# Reading side-chain replacements in a minibinder

The target is a DUF4258 domain-containing protein from Alphaproteobacteria.

Target sequence: MNGLNLSAHATTRMHQRGIRSEVVEALLTYGRCERSRGADVYFVDRRTRERVREEIGGKRFARIEKSLDAYLVVGEDGTLITAARSLRRFRRQ

Starting minibinder: PGGEDLAAVVLDAQARADEAVKEKDAKKRAARFQEVLRESAARLEGNPNFEMEVDIILNELANDTSDPGDVRALKETRREILAAQ

Predicted starting complex, target first:
């Protein structure tokens, strides 16, 4: 993971939830970032989903697109706190 | 000052969810999940992105259970928490 510190706990959560490192990289690179108290939250909304497709190409996009409903919580020190699939969207739809 | 840092509350909620899933009684398990969400929300109260933070906690809990009843209970508790704002 480029620029992230991964704890064993966060790594375990990623594997349990089927969130591959390729998805994490896409969220960090192309995701929208919302600042929270003591953390940053990265996620992909409808607009940025198209950007991901354009940037990584249709073949790679098809591999990860079902996982792009994921988000990341990243601490101020660059530590990945959690990665999860959202049952509710952060963006207003 | 506002509430606690999201990172600390998420990590604590994760540990509590791991214990809650061990409860085999569906009603008791759902109640444990609701308690974690309520207590986590109380710790986050006053933060500028409170609703988002509550939703992050809810997702952490919902992802750890396979029982739709637990998820329904969590959504009910979310509604109560936000209505109290």
């Amino acid at each position: 993971m480029n620029g992230l510190n991964l704890s064993a706990h966060a790594t375990t959560r990623m594997h349990q939830r089927g969130i591959r490192s390729e998805v994490v990289e896409a969220l960090l690179t192309y995701g929208r970032c919302e600042r929270s108290r003591g953390a940053d939250v990265y996620f992909v909304d409808r607009r940025t989903r198209e950007r991901v497709r354009e940037e990584i190409g249709g073949k790679r996009f098809a591999r990860i697109e079902k996982s792009l409903d994921a988000y990341l919580v990243v601490g101020e020190d660059g530590t990945l706190i959690t990665a999860a699939r959202s049952l509710r969207r952060f963006r207003r739809q | 000052p506002g509430g606690e840092d999201l990172a600390a509350v998420v990590l604590d909620a994760q540990a509590r969810a791991d214990e809650a899933v061990k409860e085999k009684d569906a009603k008791k398990r759902a109640a444990r999940f609701q308690e974690v969400l309520r207590e986590s929300a109380a710790r986050l109260e006053g933060n500028p992105n409170f609703e988002m933070e509550v939703d992050i906690i809810l997702n952490e809990l919902a992802n750890d259970t396979s029982d739709p009843g637990d998820v329904r209970a969590l959504k009910e508790t979310r509604r109560e928490i936000l209505a109290a704002q």

Nothing here is measured: all structures and effects on binding are a model's predictions.

## F33→M + F50→Y

Problem: What follows from F33→M + F50→Y, in binder helices 2 and 3?

Solution: The mutant is predicted to bind far better and becomes the running best. Neither position steadily touches the target before or after. Binder L58 gains contact with target L87, but the contacts do not explain so large a gain, and neither replacement can be credited alone.

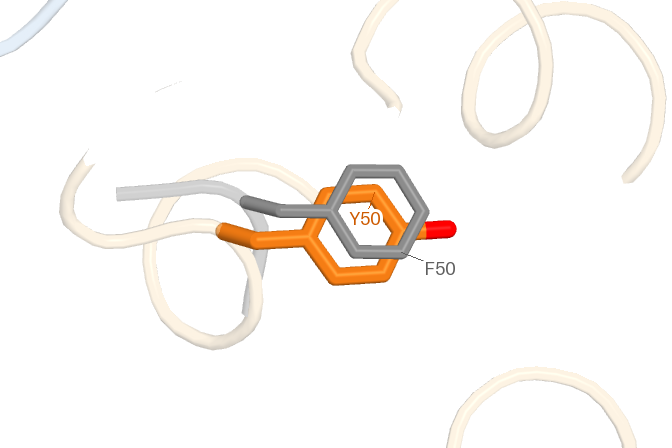
Binder F50→Y, with the old side chain gray and the new orange; target residues, blue in close-ups, are too distant to appear. Only one of the repeated predictions is pictured each time, with dashes for its possible hydrogen bonds; some don't hold up in repeat predictions, and the text doesn't count them.

## A20→V

Problem: Does A20→V in binder helix 1 matter?

Solution: It is expected to help, and it is carried forward. Neither side chain has a lasting target contact, so the effect is probably indirect. Elsewhere, binder Q14 trades a hydrogen bond to target H9 for one to the backbone of target I81.

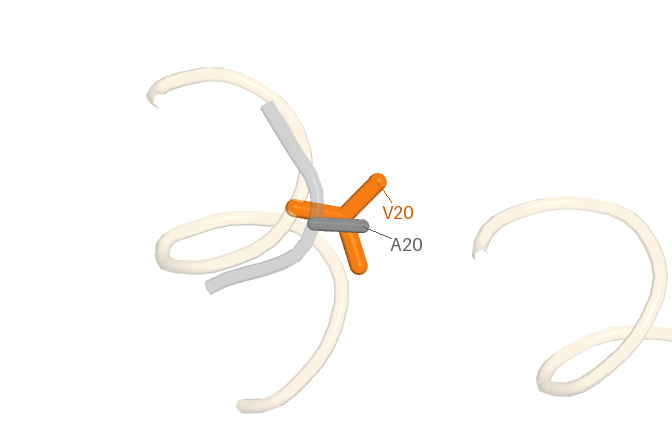
Binder A20→V, with no target residue near enough to draw.

## E60→A + N63→V

Problem: How does binder helix 3 take the nonpolar pair E60→A + N63→V?

Solution: Predicted binding is far worse. Binder E60 forms salt bridges with target R13 and R17 and hydrogen-bonds to target T82, none of which alanine can do. Valine keeps N63's contact with target R17 but loses its hydrogen bond to the target's R85 backbone. Either loss could contribute.

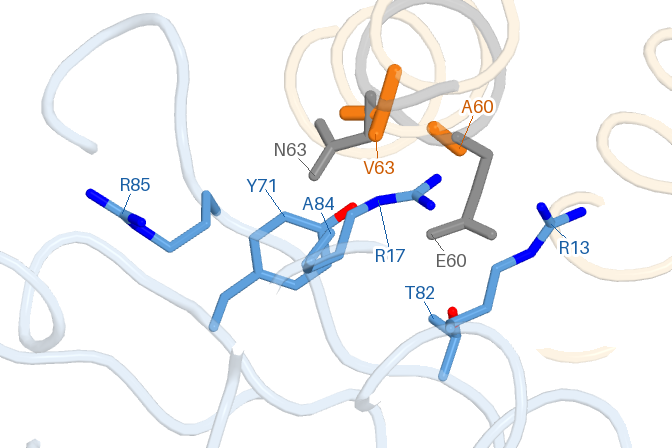
Binder E60→A + N63→V among target R13, R17, T82 and R85.

## E60→P

Problem: What about E60→P alone in that helix?

Solution: This replacement is predicted to be damaging. Proline rests against target A84 and gives up the bonds to target R13, R17 and T82. Lost charge pairing is a likely cause, and proline may also strain the helix.

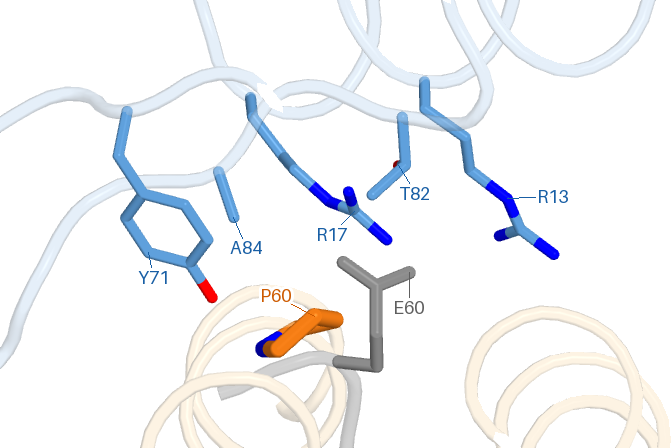
Binder E60→P near target R13, R17, T82 and A84.

## N59→W

Problem: What does N59→W do in binder helix 3?

Solution: It is expected to hurt greatly. Asparagine hydrogen-bonds to target Y71 and the backbone of target L87. Tryptophan lies against the target's Y71, S86 and L87 without those bonds, suggesting that bulk cannot substitute for a well-placed amide.

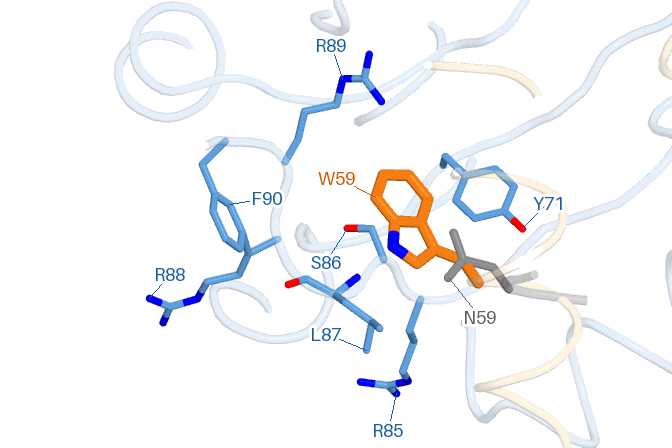
Binder N59→W beside target Y71, S86 and L87.

## Q14→Y

Problem: How does Q14→Y fare in binder helix 1?

Solution: The mutant is predicted to bind much worse. Glutamine hydrogen-bonds to the target's T82 and I81 backbone, whereas tyrosine simply leans on target H9 and R13. The salt bridge from binder D18 to target R13 also disappears, so the rigid ring may disrupt a wider polar network.

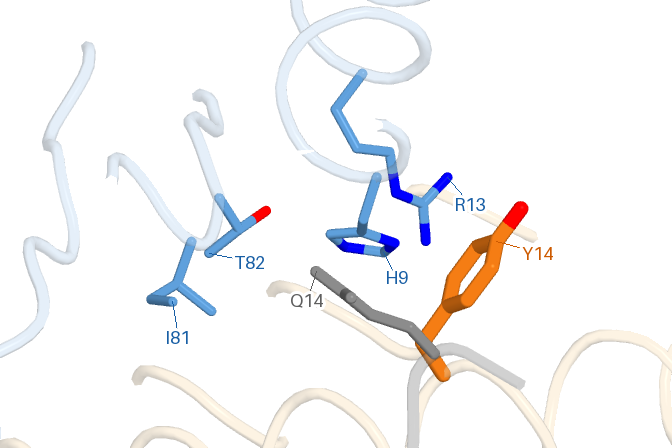
Binder Q14→Y with target H9, R13, I81 and T82.

## D5→L

Problem: What is the effect of D5→L in the binder's opening loop?

Solution: It is predicted to be advantageous and joins the running best. Aspartate forms a salt bridge with target R37, which leucine only grazes. That arginine loses its backbone hydrogen bond with binder G3 but gains others with binder E4, L44 and E45. Removing the charge may free it to settle among these backbone groups.

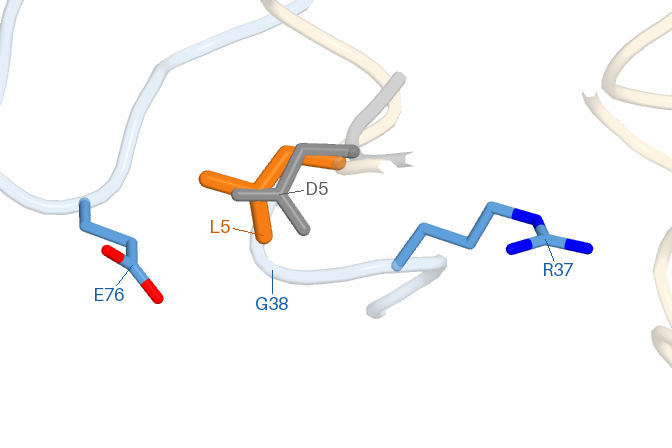
Binder D5→L near target R37, G38 and E76.

## L5→E + I56→F

Problem: What happens with L5→E + I56→F, in that loop and binder helix 3?

Solution: Far worse binding is predicted. Glutamate touches target R37 and G38, and R37 loses its backbone bonds with binder E4 and L44. Isoleucine sits against target V41, Y71 and V73, while phenylalanine exchanges V73 for target F90. The acid, the ring's different fit or both may be responsible.

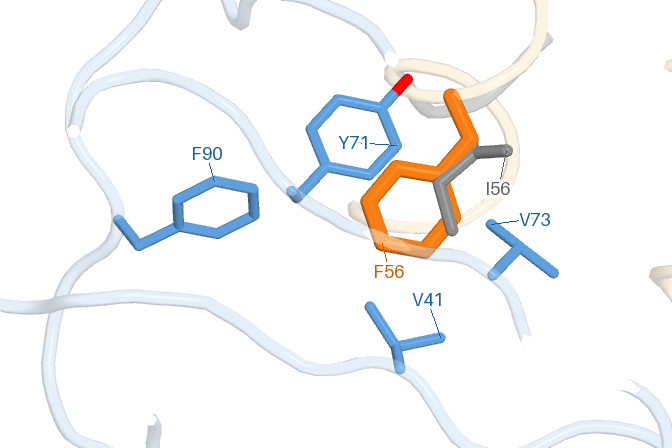
Binder I56→F among target V41, Y71, V73 and F90.

## D64→E

Problem: Does lengthening an acid, D64→E in binder helix 3, change anything?

Solution: The replacement is expected to hurt. Aspartate pairs with target R17, and glutamate reaches target R13 as well, while binder N63 loses contact with target A84. These contacts offer no clear explanation, but an added salt bridge evidently guarantees no gain.

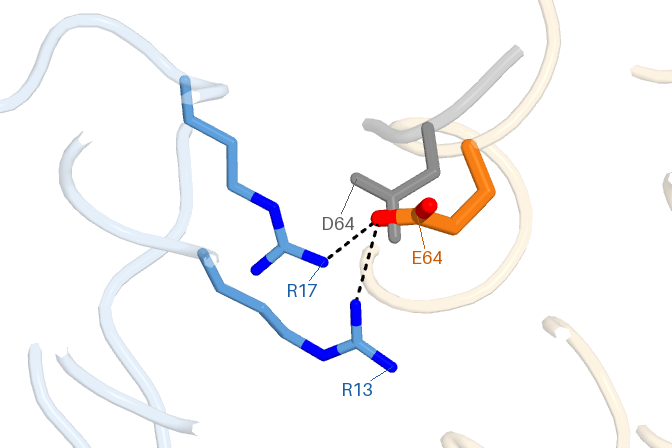
Binder D64→E with target R13 and R17.

## E60→D + D64→H

Problem: How does E60→D + D64→H play out in the same helix?

Solution: The pair is predicted to be severely damaging. Binder D60 keeps the bonds to target R17 and T82 but loses glutamate's snug fit against T82. Binder H64 hydrogen-bonds to target R13 and R17 in place of a salt bridge to R17. Shorter reach and lost charge are both plausible causes.

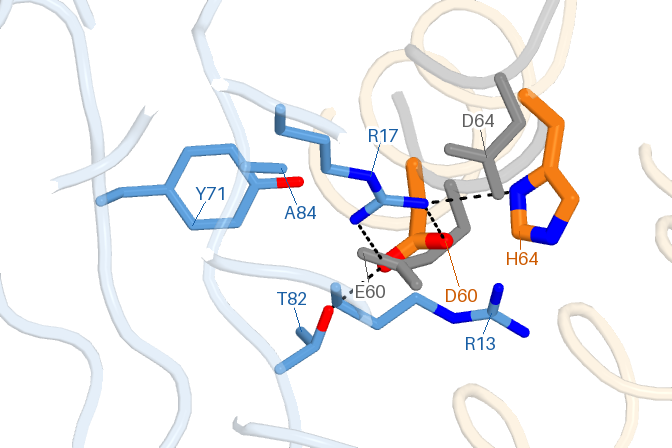
Binder E60→D + D64→H near target R13, R17 and T82.

## M52→W

Problem: What comes of M52→W, early in binder helix 3?

Solution: This mutant is predicted to bind far worse. Tryptophan keeps methionine's contacts with target E34, V41 and F90 and adds target F43. However, binder L6 loses its backbone pairing with target R37 and its contact with target A39. The large ring may shift the binder where flexible methionine adapts.

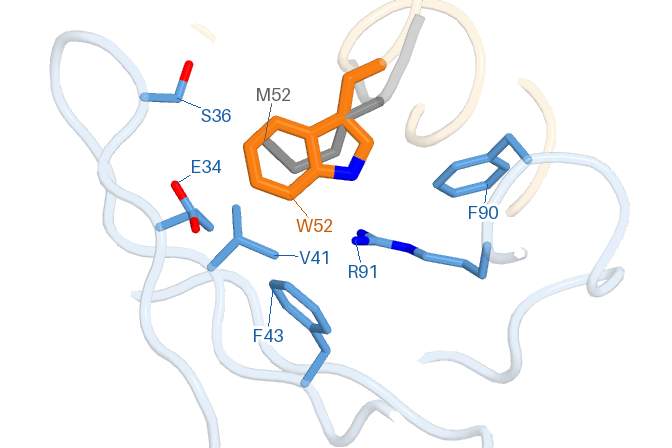
Binder M52→W among target E34, V41, F43 and F90.

## L11→F + L44→R

Problem: Where does L11→F + L44→R, in binder helices 1 and 2, lead?

Solution: Together they are expected to hurt. Phenylalanine meets target I81 as leucine does. Binder R44 only brushes target R37, which loses its backbone bonds with binder positions 44 and 45. Repulsion between the arginines is plausible, though the replacements are not tested separately.

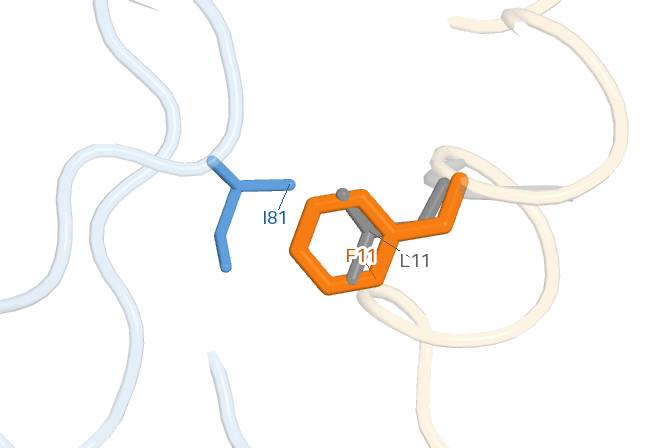
Binder L11→F beside target I81.

## L44→D

Problem: What does an acid do in binder helix 2, with L44→D?

Solution: Binding is predicted to be worse. A salt bridge with target R37 replaces the backbone hydrogen bond to it. Both charged variants at binder position 44 lose that bond, suggesting that neutral leucine better supports it.

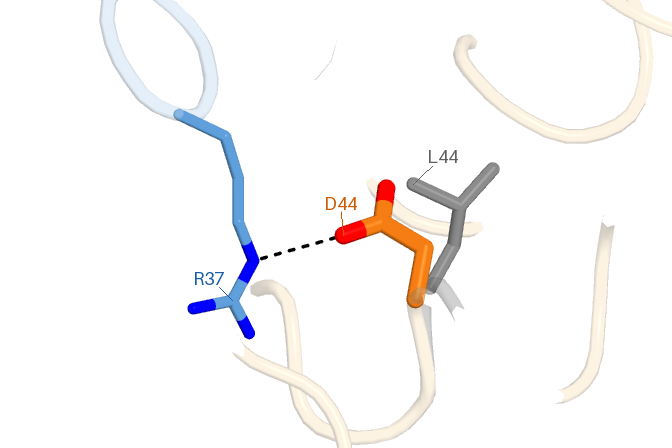
Binder L44→D beside target R37.

## E45→D

Problem: How about E45→D in the adjoining binder loop?

Solution: It is predicted to be tolerated, with essentially no change, so the running best keeps E45. Both residues bond to target R37 through their backbone, which probably makes side-chain length unimportant.

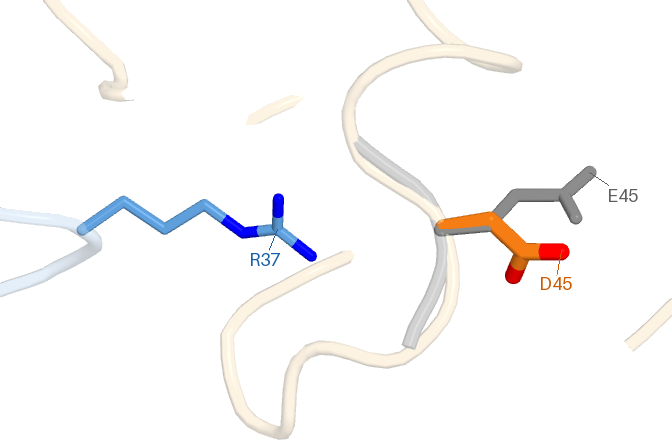
Binder E45→D beside target R37.

## L5→D + D64→E

Problem: What results from L5→D + D64→E, in the binder's opening loop and helix 3?

Solution: The combination is predicted to be highly damaging. Binder E64 again pairs with target R13 and R17. Binder D5 regains its salt bridge with target R37, which loses its backbone bonds with binder E4 and L44. Since D64→E alone costs less, the acid at position 5 appears to add to the harm.

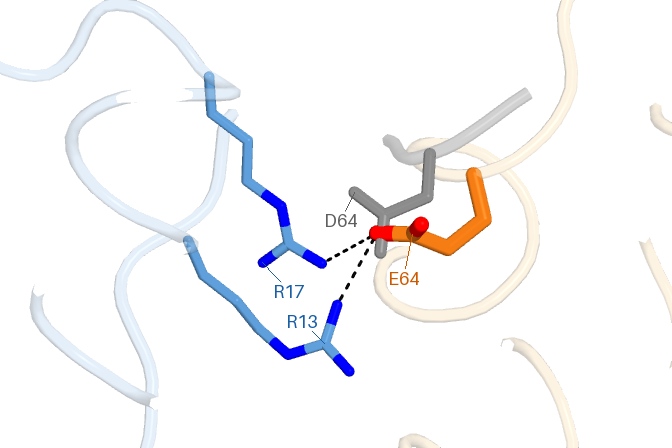
Binder D64→E in this mutant, with target R13 and R17.

## D55→K

Problem: What does reversing a charge with D55→K do in binder helix 3?

Solution: It is expected to hurt substantially. Aspartate only skims target Y71, R88 and F90. Lysine presses against R88 and F90 and hydrogen-bonds to the target backbone at R88 and R89, yet binder L6 and V10 lose their contacts with target A39 and I81, respectively. Positive charge beside these arginines may unsettle the wider fit.

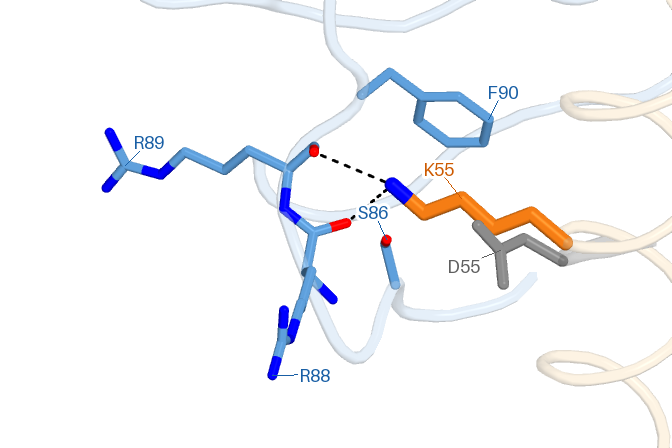
Binder D55→K near target S86, R88, R89 and F90.

## What this target wants

The overall best carries D5→L + A20→V + F33→M + F50→Y. It is predicted to bind far better than the start, with a confidently modelled interface.

Final sequence: PGGELLAAVVLDAQARADEVVKEKDAKKRAARMQEVLRESAARLEGNPNYEMEVDIILNELANDTSDPGDVRALKETRREILAAQ

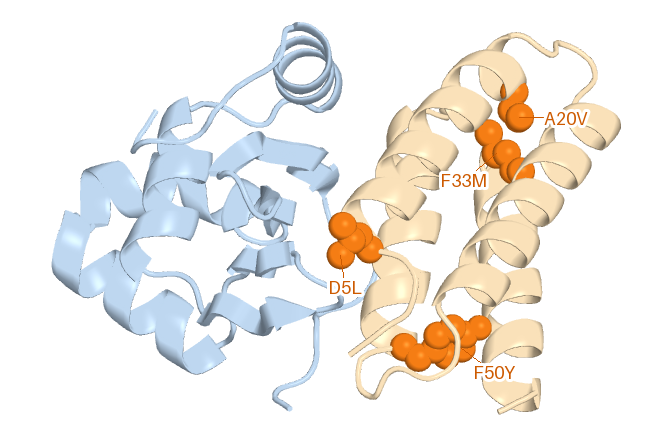
The final complex, with the target pale blue, the binder pale orange and side chains that differ from the start as orange spheres.

The predictions favor precisely placed acids facing target R13 and R17: binder D18, E60 and D64. They also favor amides at binder Q14, N59 and N63, which hydrogen-bond to the target backbone, although N63 is changed only alongside E60.

In the models, binder M52 and I56 cover the hydrophobic surface around target V41, while binder A7, V10 and L11 surround target I81. Near target R37, the predictions favor backbone hydrogen bonds, with leucine at binder positions 5 and 44. Away from the interface, they favor binder V20 and the combination of M33 and Y50.

On the binder, they disfavor large aromatics at 14, 52 and 59, acids at 5 and 44, lysine at 55, removing the acid at 60 and lengthening the one at 64. A new salt bridge or broader contact must be weighed against what the rest of the interface gives up.